Biochemist: The target is a nuclear transport factor 2 family protein from Chryseobacterium: MKSLIFLLLLSFNLSFAQTQDEINLRRLANEYTSLLNSAGKEEQLYKMFFGDVQVSGIFTQRSFAKRRERIPDVSQIYTQDYKTFISGFKKYQSENKTDHVKIMTDGEIASVVSDYSCFYKDVMEHWGKEILTFVKINDEWKISAITFSVELAHHFKQPSLQERTKKQ

The starting design is a 71-residue minibinder: GTETLRLRADSKEKLGWLKQAVAFGESEDIFIAKEERIGEDDWIVDIDLDKDALSDDEIEEHKEIYRHLVS

Predicted starting complex, target first:
Amino acid sequence: MKSLIFLLLLSFNLSFAQTQDEINLRRLANEYTSLLNSAGKEEQLYKMFFGDVQVSGIFTQRSFAKRRERIPDVSQIYTQDYKTFISGFKKYQSENKTDHVKIMTDGEIASVVSDYSCFYKDVMEHWGKEILTFVKINDEWKISAITFSVELAHHFKQPSLQERTKKQ
Amino acid sequence: GTETLRLRADSKEKLGWLKQAVAFGESEDIFIAKEERIGEDDWIVDIDLDKDALSDDEIEEHKEIYRHLVS
């Protein structure tokens, strides 16, 4: 009886410790998207970052091929510092939606991978995968890099969430 | 034909905004044809819009967006 109760308490604590980082990271990823979509709030959003963070978008091979048909010298990857990315996103009045979130972490660093879609005036312009890289600094998770893939929605429609989750 | 919009970006931030908007916007029918530095933090940017692929309304909407970014 006493050994079983101790094992149950230990199991509960281990399970709680394993899920706490995922709960925190999921909350932070949602907060990032919410602040990005909000009018203003740049200073609050900038506090989520650590260091000289770069935001890199890369066209998928098929979307890049479409752009190259018309623009032979076009770049496949675009990189900006996070403040320029965020202020530009807000000035353009873009809106991101994310789903299908997956988290990998060892408690020191983390990768939060989401399916994203980016809208202008309720029309999807591009979609893909978004990776938020986090580091834990002074017991706080901070964003240290952002990388996202780009499918041009004009050419390649995003599959439904059901299609993206049921067969993968 | 081609319609060219000539803009001045008087900061690195504004240049970055234009490049981001053109890169991740809806179509390969719009591209930066010329990026010329005219001062320490000052650029002239030509954006070409394909009049054969874009309607008049689409052209004016995009031009308004890009003017807004550098305003």

Where do they meet?

Structural biologist: All structures and effects on binding here are computed predictions, not measurements. The binder's first helix sets Phe24 among target residues including Phe59, Tyr78 and Phe148, and Trp17 against the target helix spanning Thr84 to Lys91. An acidic binder loop faces target Arg67, Arg70 and His155, while the second helix meets target Lys91 and Tyr92.

Biochemist: What happens with I30L and L69R in the binder?

Structural biologist: Ile30, on the second strand, grazes target Arg67 and Ile71; Leu69, in the second helix, rests against target Lys91. Predicted affinity is much lower, with no reliable placement of the binder. Arginine might repel Lys91, but either substitution could be responsible.

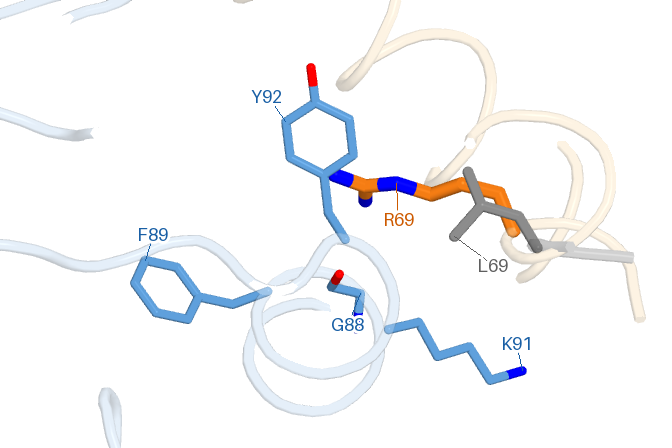
L69R near target Lys91 and Tyr92, with the old side chain gray, the new one orange and target residues blue. The close-ups each come from a single predicted structure, whose polar contacts are dashed; the discussion ignores those that don't recur across predictions.

Biochemist: What about F24H with S71D?

Structural biologist: Phe24 fills a largely hydrophobic pocket of target Gly57, Phe59, Tyr78, His126, Phe148 and Val150. The backbone of the binder's terminal Ser71 hydrogen-bonds to target Lys91. This candidate is predicted to bind far worse, and its position is uncertain. Polar histidine may suit the pocket poorly, though its effect is not isolated.

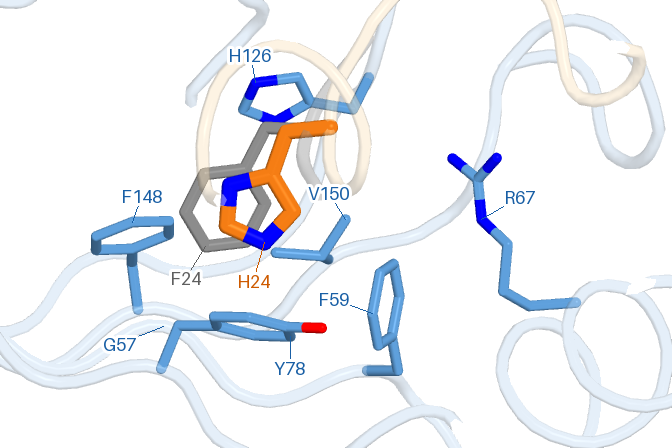
F24H among target Phe59, Tyr78, His126 and Phe148.

Biochemist: And G25W alone?

Structural biologist: Gly25, just past the first helix, lightly brushes target Tyr92, Glu125 and Leu152. The predicted effect is negative. Tryptophan hydrogen-bonds to target Tyr92 and Glu125 and touches Val123, but the first helix loses bonds to target Gln80, Phe85 and Ser87. Accommodating the ring probably shifts that helix.

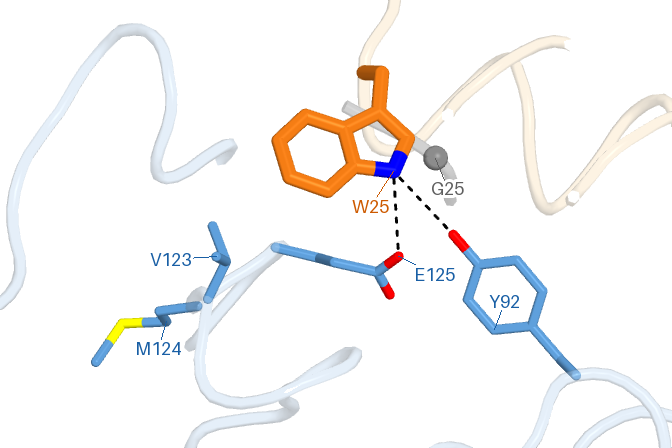
G25W beside target Tyr92, Val123 and Glu125.

Biochemist: How does F24H fare alongside Q20H?

Structural biologist: Gln20, a helical turn before the pocket-filling Phe24, touches target Phe85 and hydrogen-bonds to its backbone. The pair comes out behind in the prediction. His20 meets target Gln80 instead, and His24 stays in the pocket without reaching Gly57 or Tyr78. Looser packing and the lost bond could both contribute.

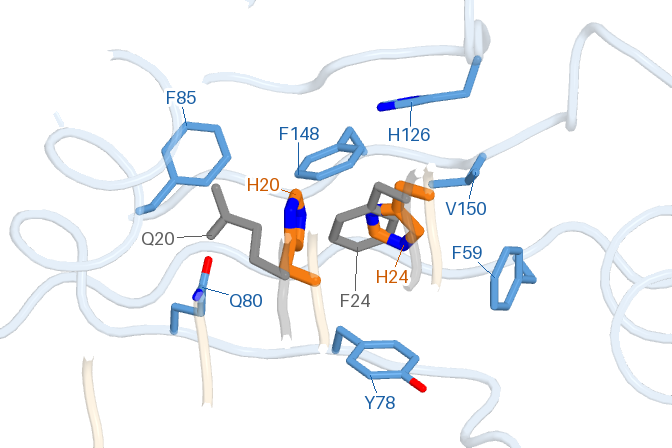
F24H and Q20H with target Phe59, Tyr78, Gln80 and Phe85.

Biochemist: What do E28Q and L69F do?

Structural biologist: Loop residue Glu28 lies against target Arg67 and Arg70 and hydrogen-bonds to His155; Leu69 touches target Lys91. Predicted affinity is lower. Gln28 bonds to target Arg70, His154 and His155, and Phe69 spreads over target Gly88, Lys91 and Tyr92. Those gains may not repay removing a negative charge beside the arginines.

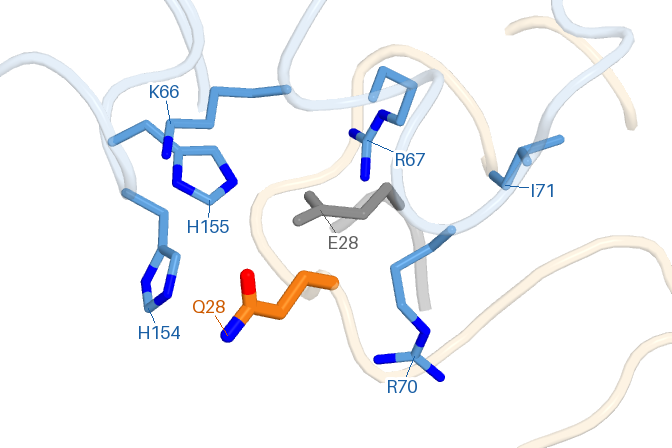
E28Q near target Arg67, Arg70, His154 and His155.

Biochemist: And E28S with H68Q?

Structural biologist: Glu28 faces that same basic patch, while second-helix His68 touches and hydrogen-bonds to target Lys91. The pair is predicted to be tolerated, without gain, so the starting design remains the parent sequence. Ser28 keeps the bond to target His155, and Gln68 scarcely reaches Lys91. New first-helix bonds to target Tyr78 may offset the losses.

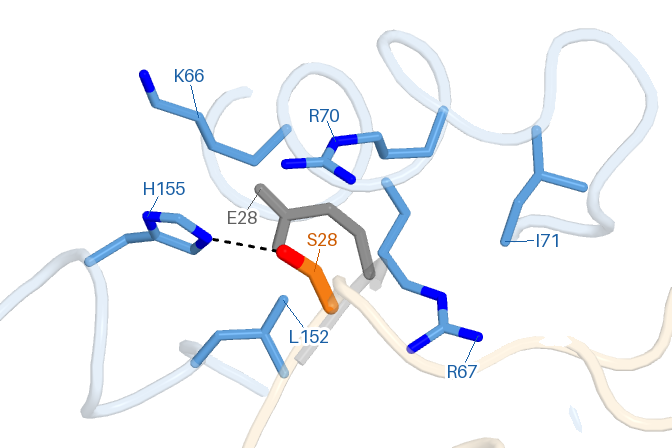
E28S near target Arg67, Arg70 and His155.

Biochemist: What about G25F with D50E?

Structural biologist: Gly25 skims target Tyr92 and Glu125, and Asp50, on the third strand, forms a salt bridge with target Arg70. The predicted effect is strongly negative, and no dependable complex emerges. Crowding at position 25 would fit the tryptophan result, although the longer acid might also matter.

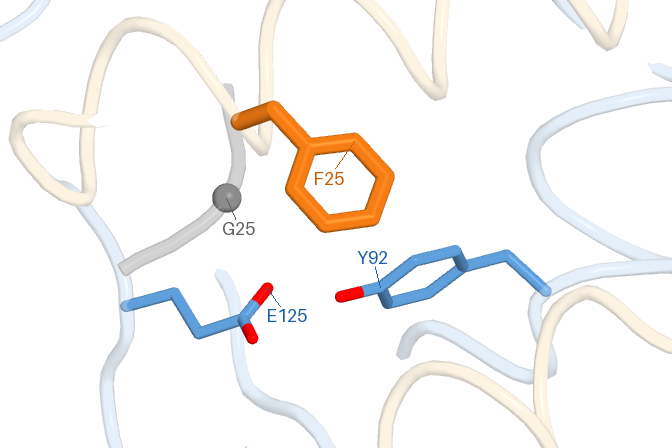
G25F, overlaid on the parent sequence's pose, beside target Tyr92 and Glu125.

Biochemist: How about V22A and F24L?

Structural biologist: First-helix Val22 grazes target Arg67, and Phe24 spans the pocket. This candidate is predicted to bind better and becomes the parent sequence. Ala22 remains marginal to the interface. Leu24 touches target Tyr78, His126 and Phe148, its backbone bonding to His126, while binder Gln20 gains a bond to Tyr78. Leucine seems an acceptable hydrophobic filling here, but neither substitution can be credited separately.

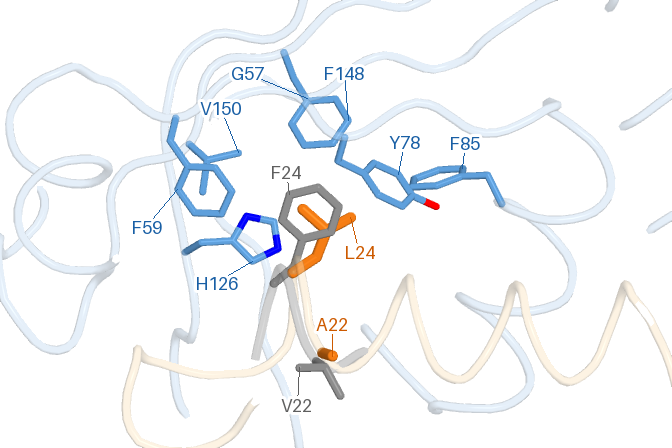
F24L and V22A with target Phe59, Tyr78, His126 and Phe148.

Biochemist: From there, what do L24F and E28D do?

Structural biologist: Leu24 occupies part of the pocket, and Glu28 touches target Arg70 and His155. Predicted affinity is higher, and both substitutions carry forward. Phe24 regains target Phe59 and Val150. Asp28 forms a salt bridge with target Arg67 and hydrogen-bonds to His154 and His155. The shorter acid plausibly positions its charge better, though the restored ring may contribute.

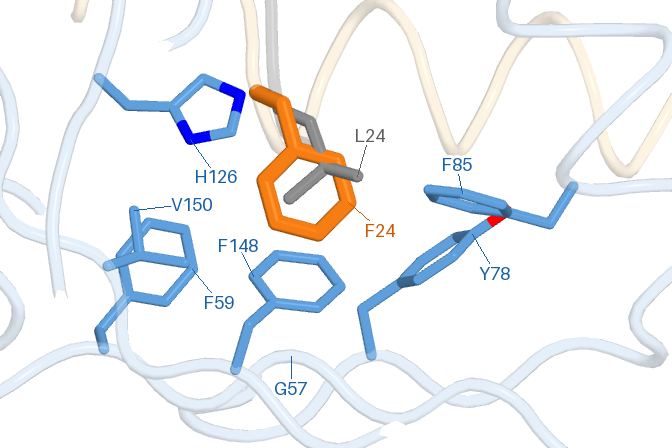
L24F among target Phe59, Tyr78, Phe148 and Val150.

Biochemist: What does G25W do in this background?

Structural biologist: Gly25 now brushes target Arg67, Tyr92 and Glu125. The substitution is predicted to be severely damaging. Tryptophan lodges against target Gly88, Phe89, Tyr92, Cys118 and His126, while binder Gln20 loses target Tyr78. The turn probably needs glycine's small size or backbone freedom more than extra contacts.

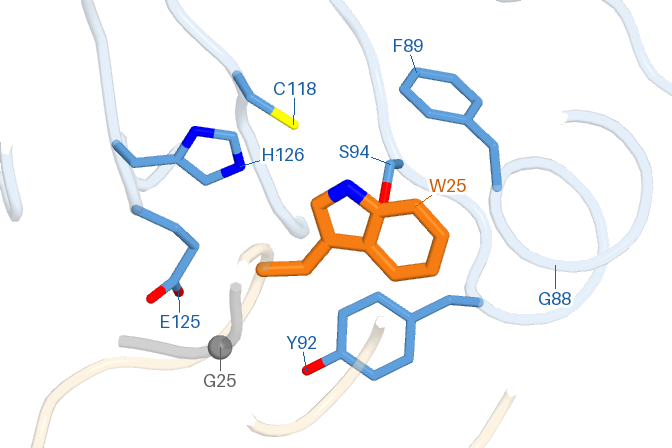
G25W among target Phe89, Tyr92, Cys118 and His126.

Biochemist: And A21Y with F24V?

Structural biologist: First-helix Ala21 sits against target Tyr92, with Phe24 in its pocket. This candidate comes out far behind in the prediction. Tyr21 bonds to the backbone of target Gly88 and Phe89, but Val24 misses target Tyr78 and Phe148. Valine may be too short, and its branching is generally unfavorable in helices.

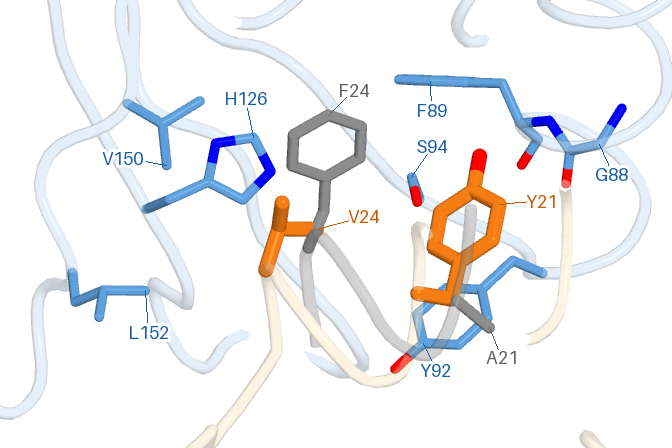
F24V and A21Y with target Gly88, Tyr92, His126 and Val150.

Biochemist: What about A21Y by itself?

Structural biologist: Replacing only the alanine facing target Tyr92 lowers predicted affinity, though less severely. Tyr21 still touches Tyr92 and gains nothing, so its bulk may simply fit poorly. The comparison suggests that F24V adds its own penalty in the pair.

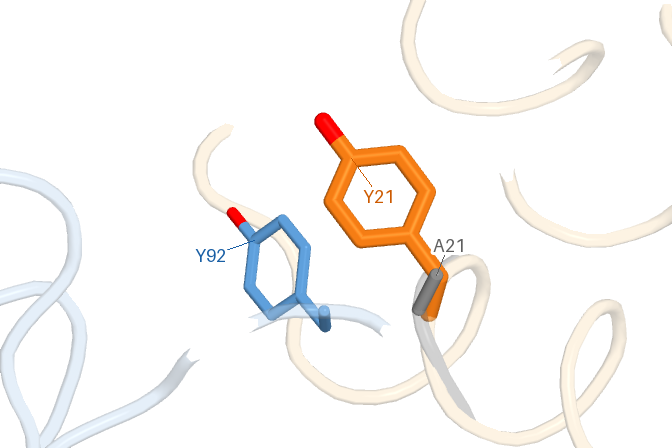
A21Y beside target Tyr92.

Biochemist: How does F31K fare?

Structural biologist: Phe31, on the second strand, leans on target Ile71. The substitution is predicted to be advantageous and joins the parent sequence. Lys31 keeps that contact, and binder Phe24 reaches target Gly57, although hydrogen bonds to target Ser87 and Tyr78 disappear. The contacts offer no clear explanation; perhaps lysine's hydrocarbon stem and charged tip suit a partly exposed edge.

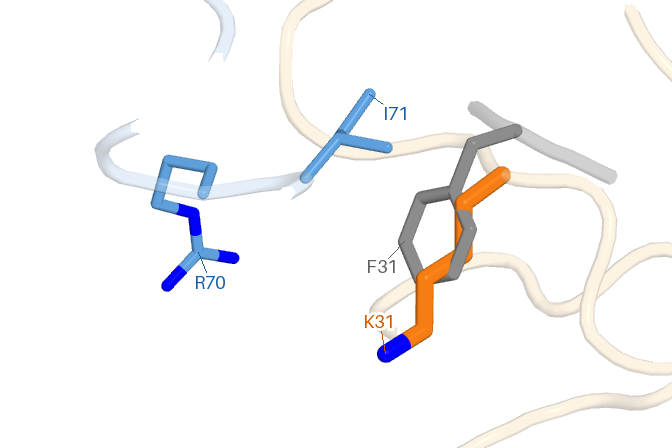
F31K beside target Arg70 and Ile71.

Biochemist: What happens with A53R and L69F?

Structural biologist: Loop residue Ala53 just reaches target Arg70, and Leu69 now touches target Lys91 and Tyr92. Predicted affinity is much lower. Arg53 presses its positive charge close to Arg70, suggesting repulsion. Phe69 keeps leucine's partners, but binder Ala21 loses Tyr92, so the ring may also be disruptive.

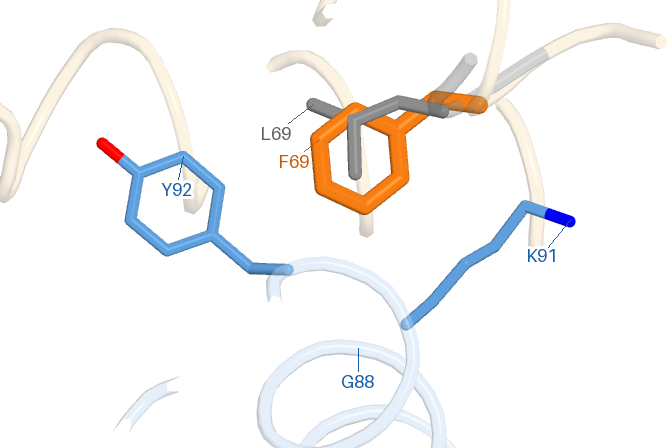
L69F near target Gly88, Lys91 and Tyr92.

Biochemist: And F24L with L69N?

Structural biologist: Phe24 holds the pocket, and Leu69 covers target Lys91 and Tyr92. The pair is predicted to bind far worse and cannot be placed reliably. Since Leu24 is acceptable in an earlier background, suspicion falls on polar Asn69, or on reducing both hydrophobic contacts together.

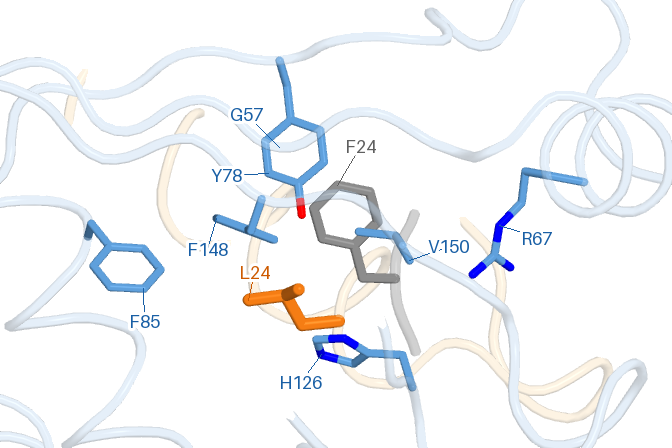
F24L among target Tyr78, His126, Phe148 and Val150.

Biochemist: What about E26Q and H68L?

Structural biologist: Loop residue Glu26 lies against the like-charged target Glu125, its backbone bonding to His154. Binder His68 bonds to the backbone of target Lys91. The predicted effect is negative. Gln26 keeps its contacts without the charge, but Leu68 hardly meets Lys91. That loss may outweigh any relief from repulsion, though the tolerated Gln68 candidate also lacks the bond, so polarity may matter more.

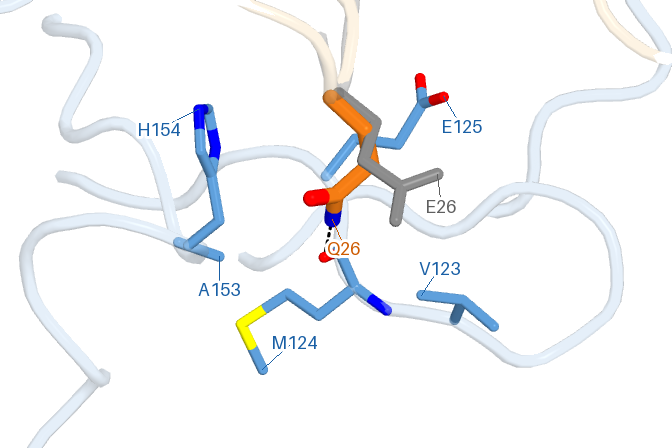
E26Q near target Glu125 and His154.

Biochemist: How do A22W and D28Q fare?

Structural biologist: Ala22 grazes target Arg67, while Asp28 pairs with that arginine and bonds to target His154 and His155. This candidate comes out behind in the prediction. Trp22 covers target Arg67, Ile71 and Val74, but Gln28 retains only His155. The added packing may not compensate for the missing salt bridge.

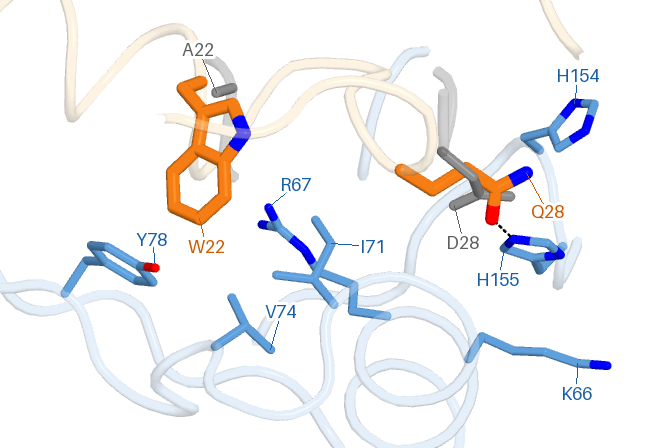
D28Q and A22W with target Arg67, Ile71, Val74 and His155.

Biochemist: And G16A with A23E?

Structural biologist: In the first helix, Gly16 bonds through its backbone to target Gln80; Ala23 does likewise to target Arg67 and touches Tyr78. Predicted affinity is about unchanged, and the parent sequence stays. The Ala16 backbone bonds to Tyr78 instead. Glu23 leaves Tyr78 and keeps its Arg67 bond without forming a salt bridge, which suggests an even trade.

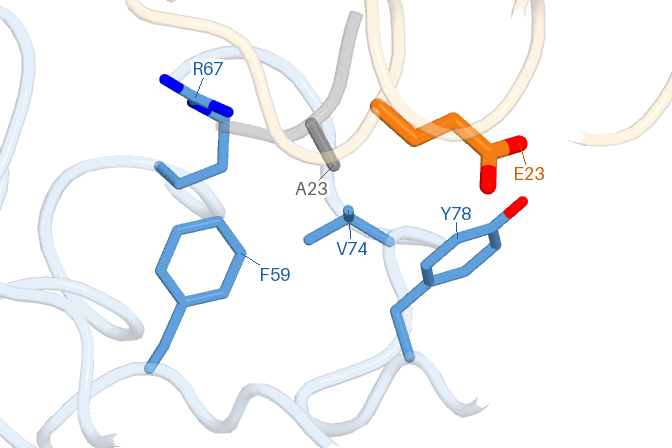
A23E near target Arg67 and Tyr78.

Biochemist: Which design leads overall?

Structural biologist: The one carrying V22A, E28D and F31K, which has a confidently modelled interface and is predicted to bind far better than the start: GTETLRLRADSKEKLGWLKQAAAFGESDDIKIAKEERIGEDDWIVDIDLDKDALSDDEIEEHKEIYRHLVS

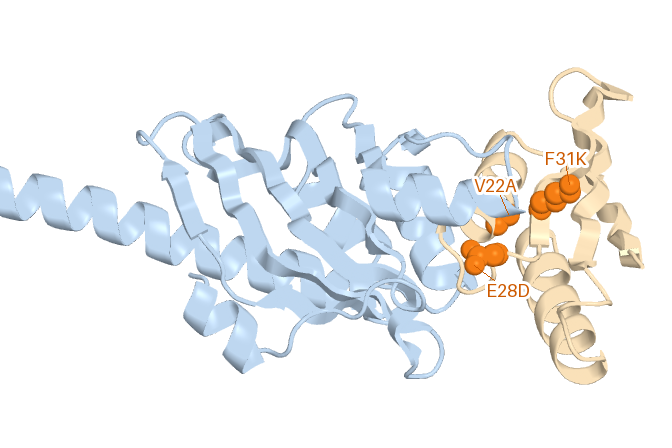
The final complex, with the target pale blue, the binder pale orange and side chains that differ from the start as orange spheres.

Biochemist: So what does this target want from a binder?

Structural biologist: The predictions favor a sizeable hydrophobic residue at binder position 24, phenylalanine or in one background leucine, in the target pocket around Tyr78 and Phe148. Nearby, they favor keeping Ala21 and Gly25 small. Binder Trp17 lies along the target helix, though no candidate tests it.

They also favor acids facing the target's arginines: binder Asp28 at Arg67, and Asp29 and Asp50 at Arg70. Lysine is preferred to phenylalanine at binder position 31, while a polar residue at 68 and leucine at 69 appear to suit the surface around target Lys91.

The clearest things to avoid are aromatic side chains at 21 and 25, even when they add contacts. With less certainty, because the evidence comes from paired substitutions, the predictions also disfavor histidine or valine at 24, glutamine at 28, arginine at 53 and replacing Leu69.